Client: What surface of the target does the binder cover?

Consultant: It is a patch on a phage protein, made of helical stretches and a short loop. Every structure and binding outcome here comes from computational prediction, and none is measured.

Client: Here is the target sequence: MELKDFTEKEQEQINQGLSTAEISDKEAAKKILALVPEEWIKRIPFFVRGHATTKTVERVAKQYPELYAVAKQQGELPDKEREELRVIMTSIFEEKMNKHKIK

The binder is a nanobody, numbered sequentially along its chain, which starts as: EVQLLESGGGEVQPGGSLRLSCAASGFDFDDSDMSWYRQAPGKQREWVSTIDYLGLIDYAESVKGRFTISRDNAKNTLYLQMSSLRAEDTAVYYCAKDGNTPRGDPLSYVDYWGQGTLVTVKP

In silico complex, binder last:
Amino acid sequence: MELKDFTEKEQEQINQGLSTAEISDKEAAKKILALVPEEWIKRIPFFVRGHATTKTVERVAKQYPELYAVAKQQGELPDKEREELRVIMTSIFEEKMNKHKIK
Amino acid sequence: EVQLLESGGGEVQPGGSLRLSCAASGFDFDDSDMSWYRQAPGKQREWVSTIDYLGLIDYAESVKGRFTISRDNAKNTLYLQMSSLRAEDTAVYYCAKDGNTPRGDPLSYVDYWGQGTLVTVKP
């Protein structure tokens, strides 16, 4: 995510050192991926797992930008958004596991 | 520049223990999958264990229950605790930073290799 991807107001806040209180994309990804059973992630061979999990979170960020913005906030996901993201992530993982022979 | 510096190798009796360390620099360690590999004389380099950027751990079947991989992101250091060592564990052990480019097998997934540390288990 680049500075130009923010609104002009947000860009001014960042340039002035004002906090937007966002965590990194990598930390947000870890938060979102924790919603999927560890056993499902471990079915992906370790040497492709980083790529597959990264692409999954990128898909969520593009398709559900408001939910992703909540994941970028410090702290734990609120209960409602946690459940919404869990359902989304479960669906994506089931789709990928059936399509790629990762069982 | 990426650097991976292994240490902790040495000679040990069968059934003994060693702890390997790998000091990493020049990349974002917290966001990287990290692995240990080993190469015995006259053999191809083989995967031993991985701890990914999510903290999930995988082991080769031959070392499960005997080896423990861990990482300390604050110190940019990867560890391998080896226990119940056997003669067949004798090898040069390599720290590896895994990449993001899937290639279908473990060796082609590695972006950078350390120089290795020798572990010798005396018969």
């Amino acid at each position: 995510m680049e500075l130009k991807d923010f609104t002009e107001k947000e860009q001014e806040q960042i340039n002035q050192g004002l906090s937007t209180a966002e965590i990194s994309d990598k930390e947000a990804a870890k938060k979102i991926l924790a919603l999927v059973p560890e056993e499902w992630i471990k079915r992906i061979p370790f040497f492709v797992r980083g790529h597959a999990t990264t692409k999954t979170v990128e898909r969520v960020a593009k398709q559900y930008p408001e939910l992703y913005a909540v994941a970028k906030q410090q702290g734990e996901l609120p209960d409602k958004e946690r459940e919404e993201l869990r359902v989304i992530m479960t669906s994506i993982f089931e789709e990928k596991m059936n399509k790629h022979k990762i069982k | 520049e990426v650097q991976l510096l292994e240490s902790g190798g040495g000679e040990v009796q069968p059934g003994g223990s060693l702890r390997l360390s790998c000091a990493a620099s020049g990349f974002d360690f917290d966001d990287s999958d990290m692995s240990w590999y080993r190469q015995a004389p006259g053999k191809q380099r083989e995967w031993v264990s991985t701890i990914d950027y999510l903290g999930l751990i995988d082991y080769a079947e031959s070392v499960k229950g005997r080896f423990t991989i861990s990482r300390d992101n604050a110190k940019n250091t990867l560890y391998l605790q080896m226990s119940s060592l056997r003669a067949e564990d004798t090898a040069v052990y390599y720290c590896a930073k895994d990449g993001n480019t899937p290639r279908g097998d473990p060796l082609s997934y590695v972006d950078y290799w350390g120089q290795g540390t020798l572990v010798t288990v005396k018969p």

Would you keep p.Tyr53Ser/p.Asp58Arg or drop it?

Consultant: Drop it; predicted binding suffers. In the binder's CDR2 loop, it removes an aromatic ring and reverses a charge. Neither the mutant nor the parent, meaning the best design so far, docks reliably, so contacts can't explain the difference.

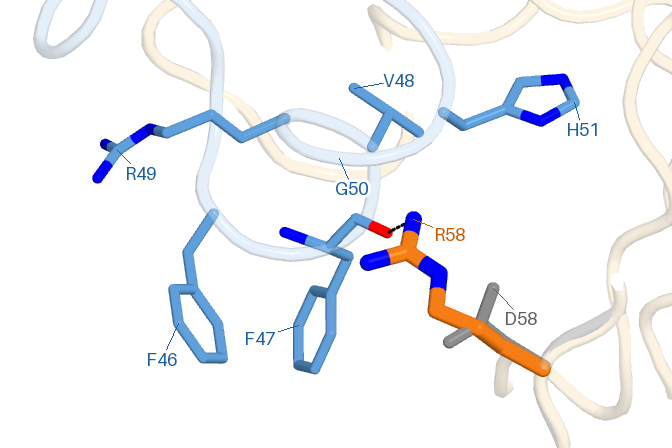
The p.Asp58Arg site near target Phe46 to His51, with the parent laid onto the mutant's pose, the old side chain gray, the new one orange and target residues blue. Throughout, dashed lines are the polar contacts of just the one model drawn; the description keeps to bonds found in a majority of the models.

Client: If we make p.Asp52Pro, do we lose affinity?

Consultant: Yes, predicted affinity falls. Proline removes a negative charge from CDR2 and constrains its backbone, but with both poses uncertain, I can't say which matters.

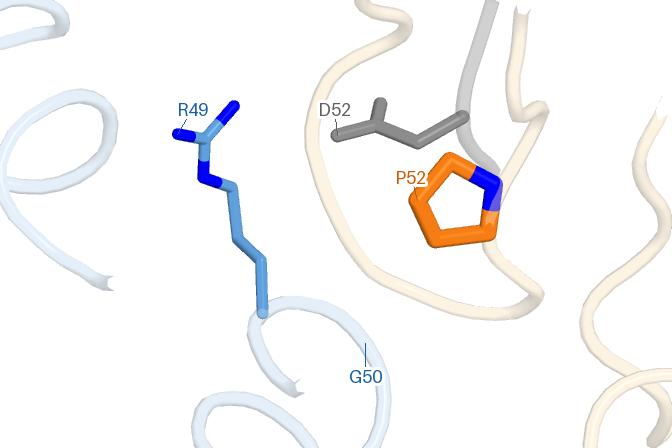
The p.Asp52Pro site with target Arg49 and Gly50.

Client: Could p.Pro106Phe/p.Tyr109Val give the binder a tighter hold on the target?

Consultant: No, the modelled hold is looser. CDR3 gains an aromatic ring at one position and loses one at another. There is no dependable pose, and the two effects can't be separated.

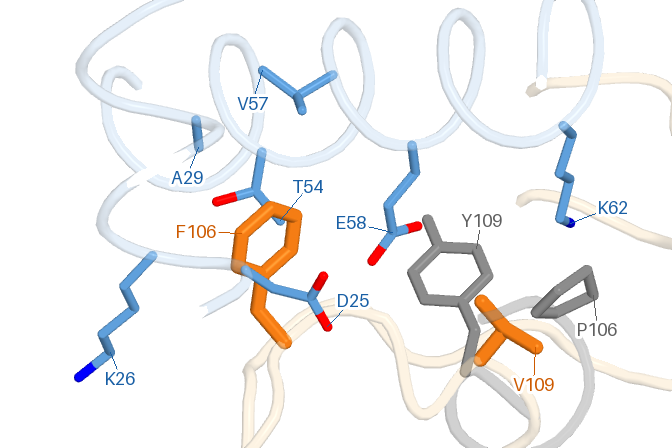
The p.Pro106Phe/p.Tyr109Val sites near target Lys26, Thr54 and Glu58, with the parent laid onto the mutant's pose.

Client: Is p.Leu54Asp one to keep or drop?

Consultant: Drop it; computed binding weakens. A hydrophobic CDR2 side chain becomes a charged one that is costlier to bury, though the docking is too uncertain to confirm that cause.

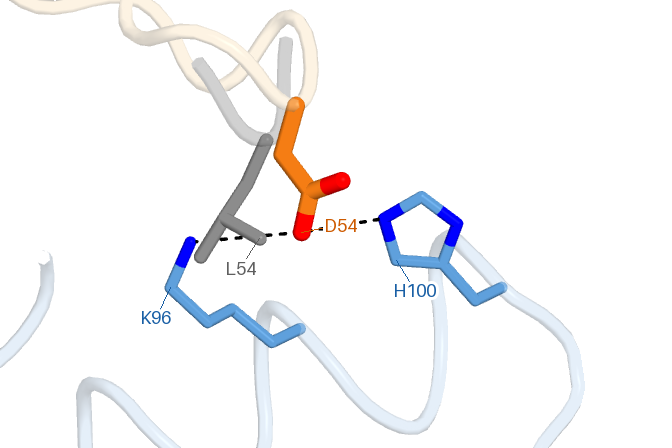
The p.Leu54Asp site near target Lys96 and His100, with the parent laid onto the mutant's pose.

Client: Does p.Asp52Ala/p.Tyr53Trp cost us affinity?

Consultant: Yes, affinity is expected to fall. CDR2 loses an acid and gets a larger ring next door. The binder still has no clear placement, so neither mutation can be singled out.

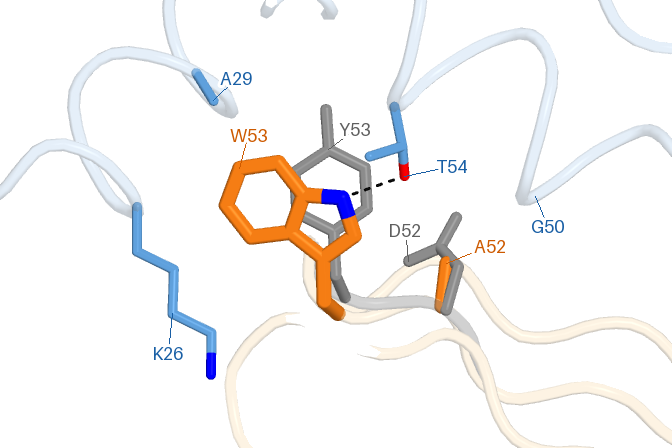
The p.Asp52Ala/p.Tyr53Trp sites near target Lys26, Ala29, Gly50 and Thr54, with the parent laid onto the mutant's pose.

Client: Could p.Pro106Ile tighten the hold?

Consultant: No, the predicted hold loosens. Isoleucine keeps this CDR3 position hydrophobic but releases proline's backbone constraint. Like the earlier comparisons, this one rests on unreliable poses, and the starting design remains the parent.

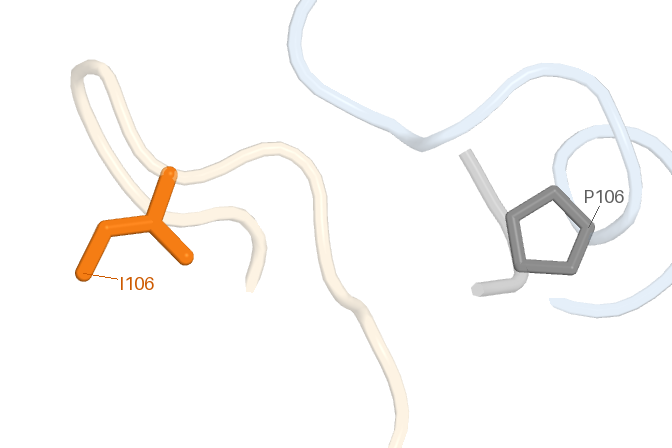
The p.Pro106Ile site, with the parent laid onto the mutant's pose and no target residue close enough to draw.

Client: Would you keep p.Asp33Ala/p.Thr101Glu or drop it?

Consultant: Keep it; predicted binding improves, and this becomes the parent. The binder now adopts a credible pose. Its Ala33, in CDR1, makes no consistent contact, while its Glu101, in CDR3, only grazes target His51. Removing the aspartate may ease the approach, or the glutamate may reshape CDR3, but neither mutation is tested alone.

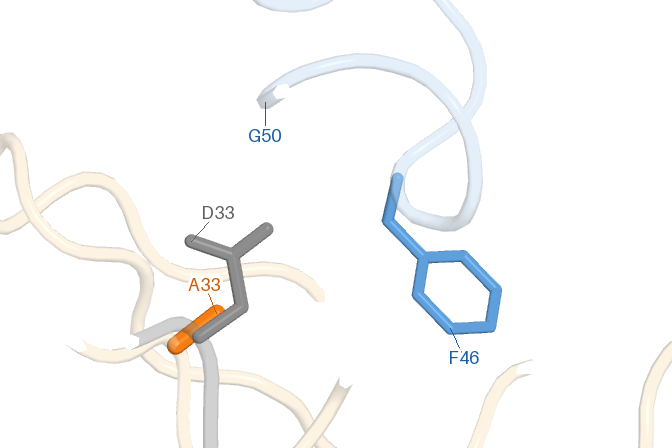
The p.Asp33Ala site with target Phe46 and Gly50.

Client: If we make p.Arg103Gln, do we lose affinity?

Consultant: No, we gain predicted affinity, so it is carried forward. In CDR3, the binder's Arg103 has no lasting partner, whereas Gln103 forms a backbone-to-backbone hydrogen bond with target Phe47. Binder Leu56 also settles against target Lys42, and binder Pro106 and Tyr109 against target Phe46. Since the new bond doesn't use the side chain, the benefit is probably indirect, perhaps from shedding a positive charge near a lysine-rich surface.

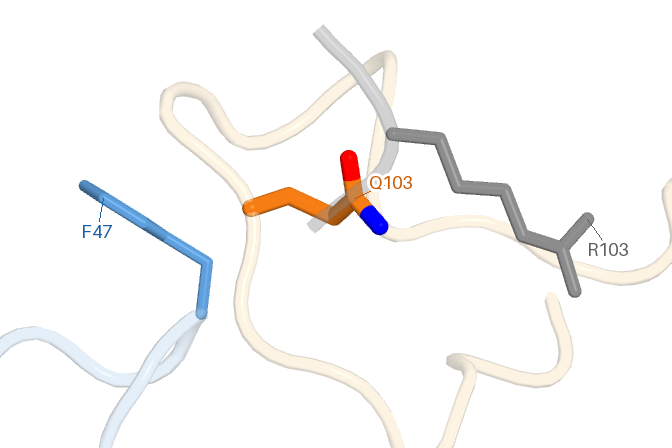
The p.Arg103Gln site with target Phe47, the parent laid onto the mutant's pose.

Client: Could p.Tyr109Ala give a firmer grip?

Consultant: No, the modelled grip stays similar, and the parent stands. Binder Tyr109 rests on target Phe46 and Phe47, while alanine just brushes Phe47. Binder Pro102 loses its packing with target Val48, and binder Gln103 its backbone bond. In exchange, binder Asp58 meets target Phe46, and binder Asn100 gains a backbone hydrogen bond to target His51. That rearrangement may offset the missing ring.

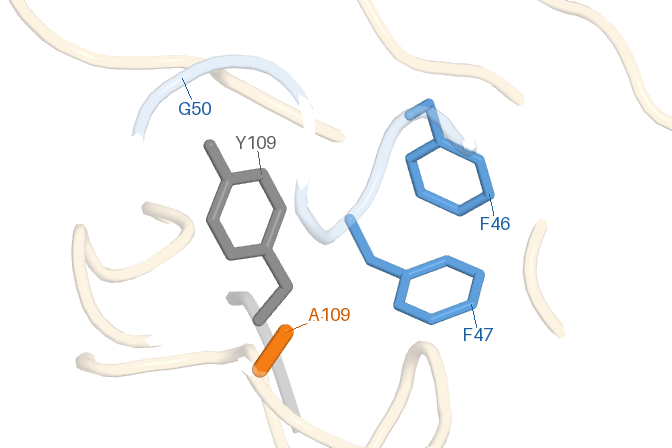
The p.Tyr109Ala site with target Phe46, Phe47 and Gly50.

Client: And p.Tyr109Leu, keep or drop?

Consultant: Drop it; predicted binding suffers badly. The tyrosine's packing against the two target phenylalanines gives way to an unreliable pose. Since alanine is tolerated, losing the ring can't be the whole reason. Perhaps branched leucine neither fits like tyrosine nor leaves room to rearrange.

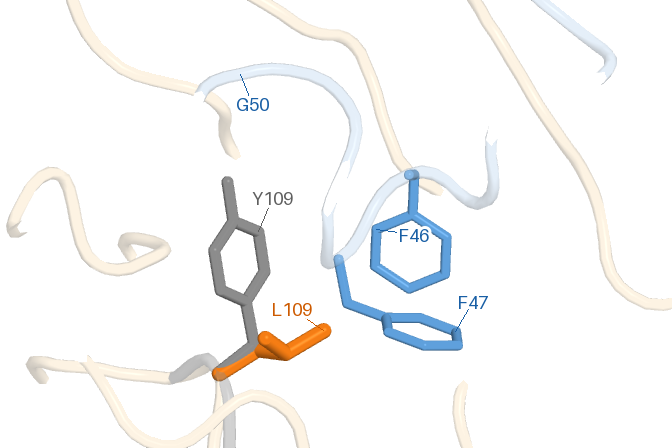
The p.Tyr109Leu site with target Phe46, Phe47 and Gly50, the mutant laid onto the parent's pose.

Client: Do we lose affinity with p.Tyr53Asn?

Consultant: Yes, computed affinity falls sharply. The binder's Tyr53 lies against target Lys26 and Lys30 and hydrogen-bonds to target Thr53. With asparagine, the binder has no convincing placement. A tyrosine ring suits the long carbon stems of lysines, and asparagine is probably too short and polar to cover them while reaching the threonine.

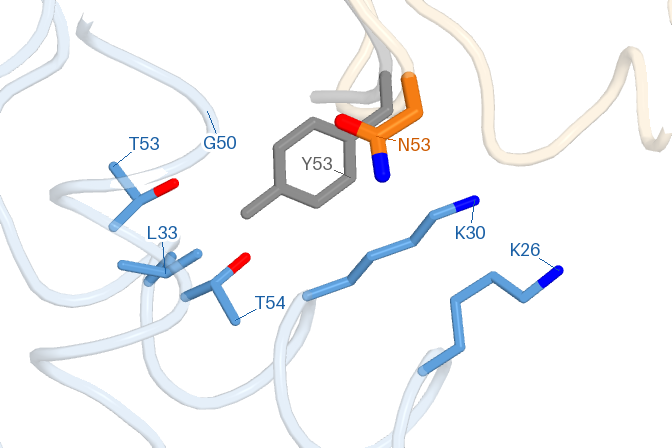
The p.Tyr53Asn site with target Lys26, Lys30, Leu33 and Thr53.

Client: Might p.Ile57Leu/p.Asp58Ser hold the target more tightly?

Consultant: No, the predicted hold is far looser. In the parent's CDR2, Ile57 makes a backbone hydrogen bond to target Lys42, and Asp58 forms a salt bridge with target Arg49. The mutant no longer docks reliably. Losing the charge pair is a plausible cause, since leucine could offer the same backbone bond, but the mutations aren't separated.

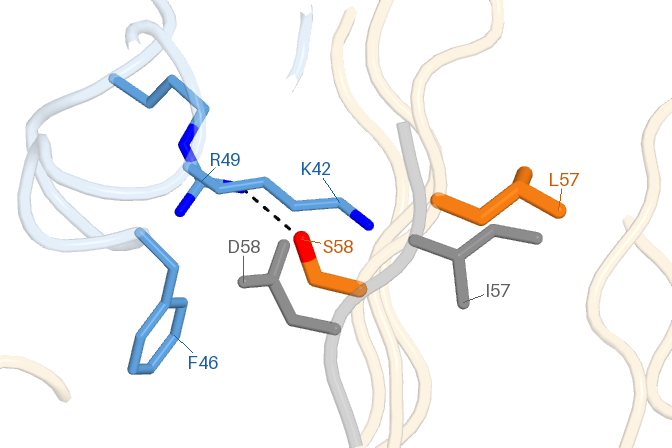
The p.Ile57Leu/p.Asp58Ser sites with target Lys42, Phe46 and Arg49.

Client: Would you keep p.Gly104Pro or drop it?

Consultant: Keep it; modelled binding improves, making this the parent. Glycine and proline both merely skim target Phe47, so the contacts don't explain the gain. Proline may help by restricting a flexible stretch of CDR3 to a shape suited to binding.

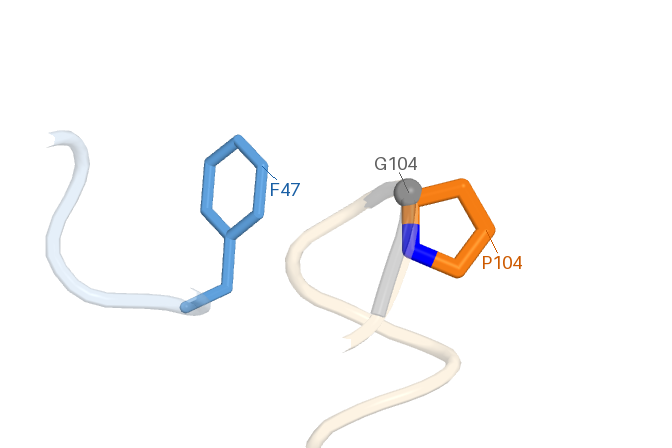
The p.Gly104Pro site with target Phe47.

Client: If we make p.Leu56Ile, does affinity drop?

Consultant: No, predicted affinity is kept, though the parent stays unchanged. Either side chain at this CDR2 position nestles against target Glu38, Ile41 and Lys42. That helical patch seems to accept the same hydrophobic bulk with different branching.

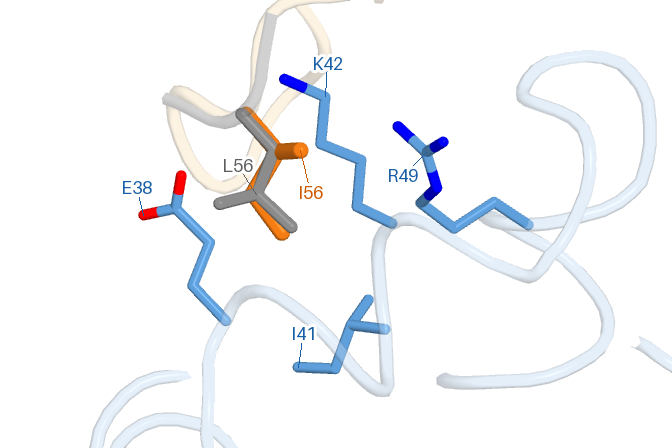
The p.Leu56Ile site with target Glu38, Ile41, Lys42 and Arg49.

Client: Could p.Pro102Thr strengthen the hold?

Consultant: No, the computed hold is much looser. Threonine sits against target Val48 and His51, as proline does, so the contacts offer no explanation. My inference is that proline's ring supports a CDR3 shape that the more flexible, polar threonine doesn't maintain.

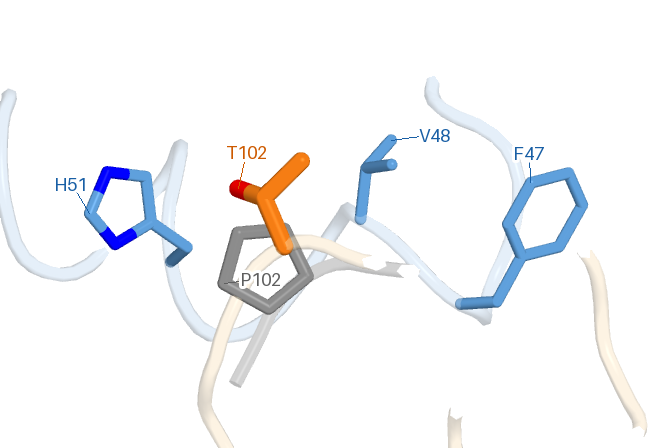
The p.Pro102Thr site with target Phe47, Val48 and His51.

Client: Should we keep or drop p.Thr50Tyr/p.Tyr109Gln?

Consultant: Drop it; predicted binding suffers greatly. Binder position 50, in CDR2, still contacts target Phe46, but binder Gln109 keeps only Phe47 of the two target rings. Salt bridges from binder Asp31 to target Lys30 and from binder Asp52 to target Arg49 disappear, as does the hydrogen bond from binder Tyr53 to target Thr53. The bulkier Tyr50 may shift the binder, though either mutation could be responsible.

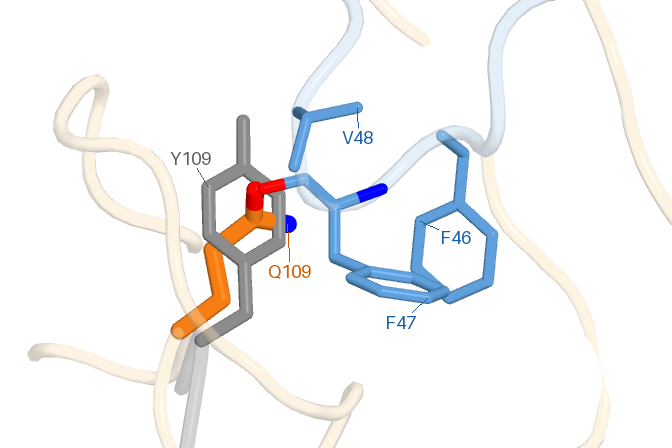
The p.Tyr109Gln site with target Phe46, Phe47 and Val48.

Client: Would p.Pro104Val lose us affinity?

Consultant: No, expected affinity is about the same, and the parent keeps its proline. Valine likewise makes only glancing contact with target Phe47. Both restrict the backbone more than glycine does, which fits the idea that reduced flexibility helps here.

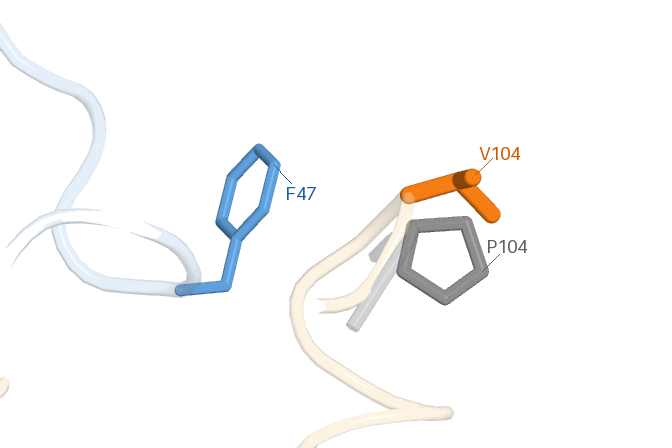
The p.Pro104Val site with target Phe47.

Client: Which design comes out best overall?

Consultant: The one carrying p.Asp33Ala/p.Thr101Glu/p.Arg103Gln/p.Gly104Pro. Its predicted binding is far better than the starting design's, although confidence in its interface is only moderate.

Its sequence is: EVQLLESGGGEVQPGGSLRLSCAASGFDFDDSAMSWYRQAPGKQREWVSTIDYLGLIDYAESVKGRFTISRDNAKNTLYLQMSSLRAEDTAVYYCAKDGNEPQPDPLSYVDYWGQGTLVTVKP

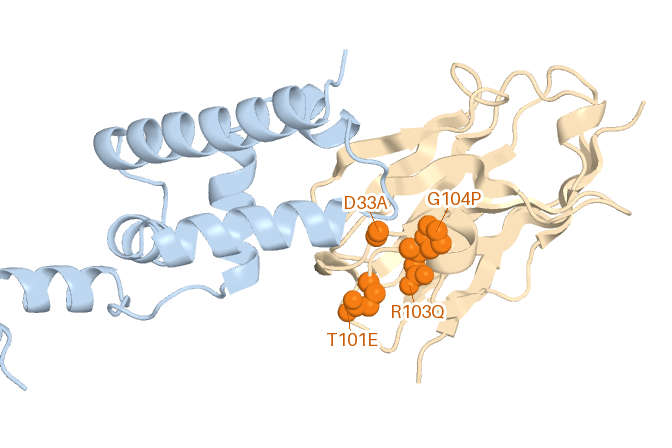
The whole final complex, with the target pale blue, the binder pale orange and side chains that differ from the start as orange spheres.

Client: So what does this target want from a binder?

Consultant: The predictions favor a largely hydrophobic cover over the target's loop. Binder Pro106 and Tyr109 meet target Phe46 and Phe47, with binder Thr50 and framework Trp47 also against Phe46. Binder Pro102 covers target Val48 and His51, and binder Gln103 pairs its backbone with the loop.

On the helices, they favor acids facing the target's positive charges: binder Asp31 for target Lys30, and binder Asp52 and Asp58 for target Arg49. Binder Tyr53 supplies both a ring and a hydrogen bond. Binder Leu54 lies against target Lys30, Leu33 and Ile41, leucine or isoleucine serves at binder position 56, and binder Ile57 adds a backbone bond to target Lys42.

They also favor binder residues that scarcely touch the target: Ala33 together with Glu101, and proline or valine over glycine at 104. They argue against asparagine at binder position 53, threonine at 102, leucine at 109, and the paired mutations at 57 and 58 or at 50 and 109. Keeping a contact or a hydrophobic side chain isn't always enough, probably because the shape of the binder's loops matters too.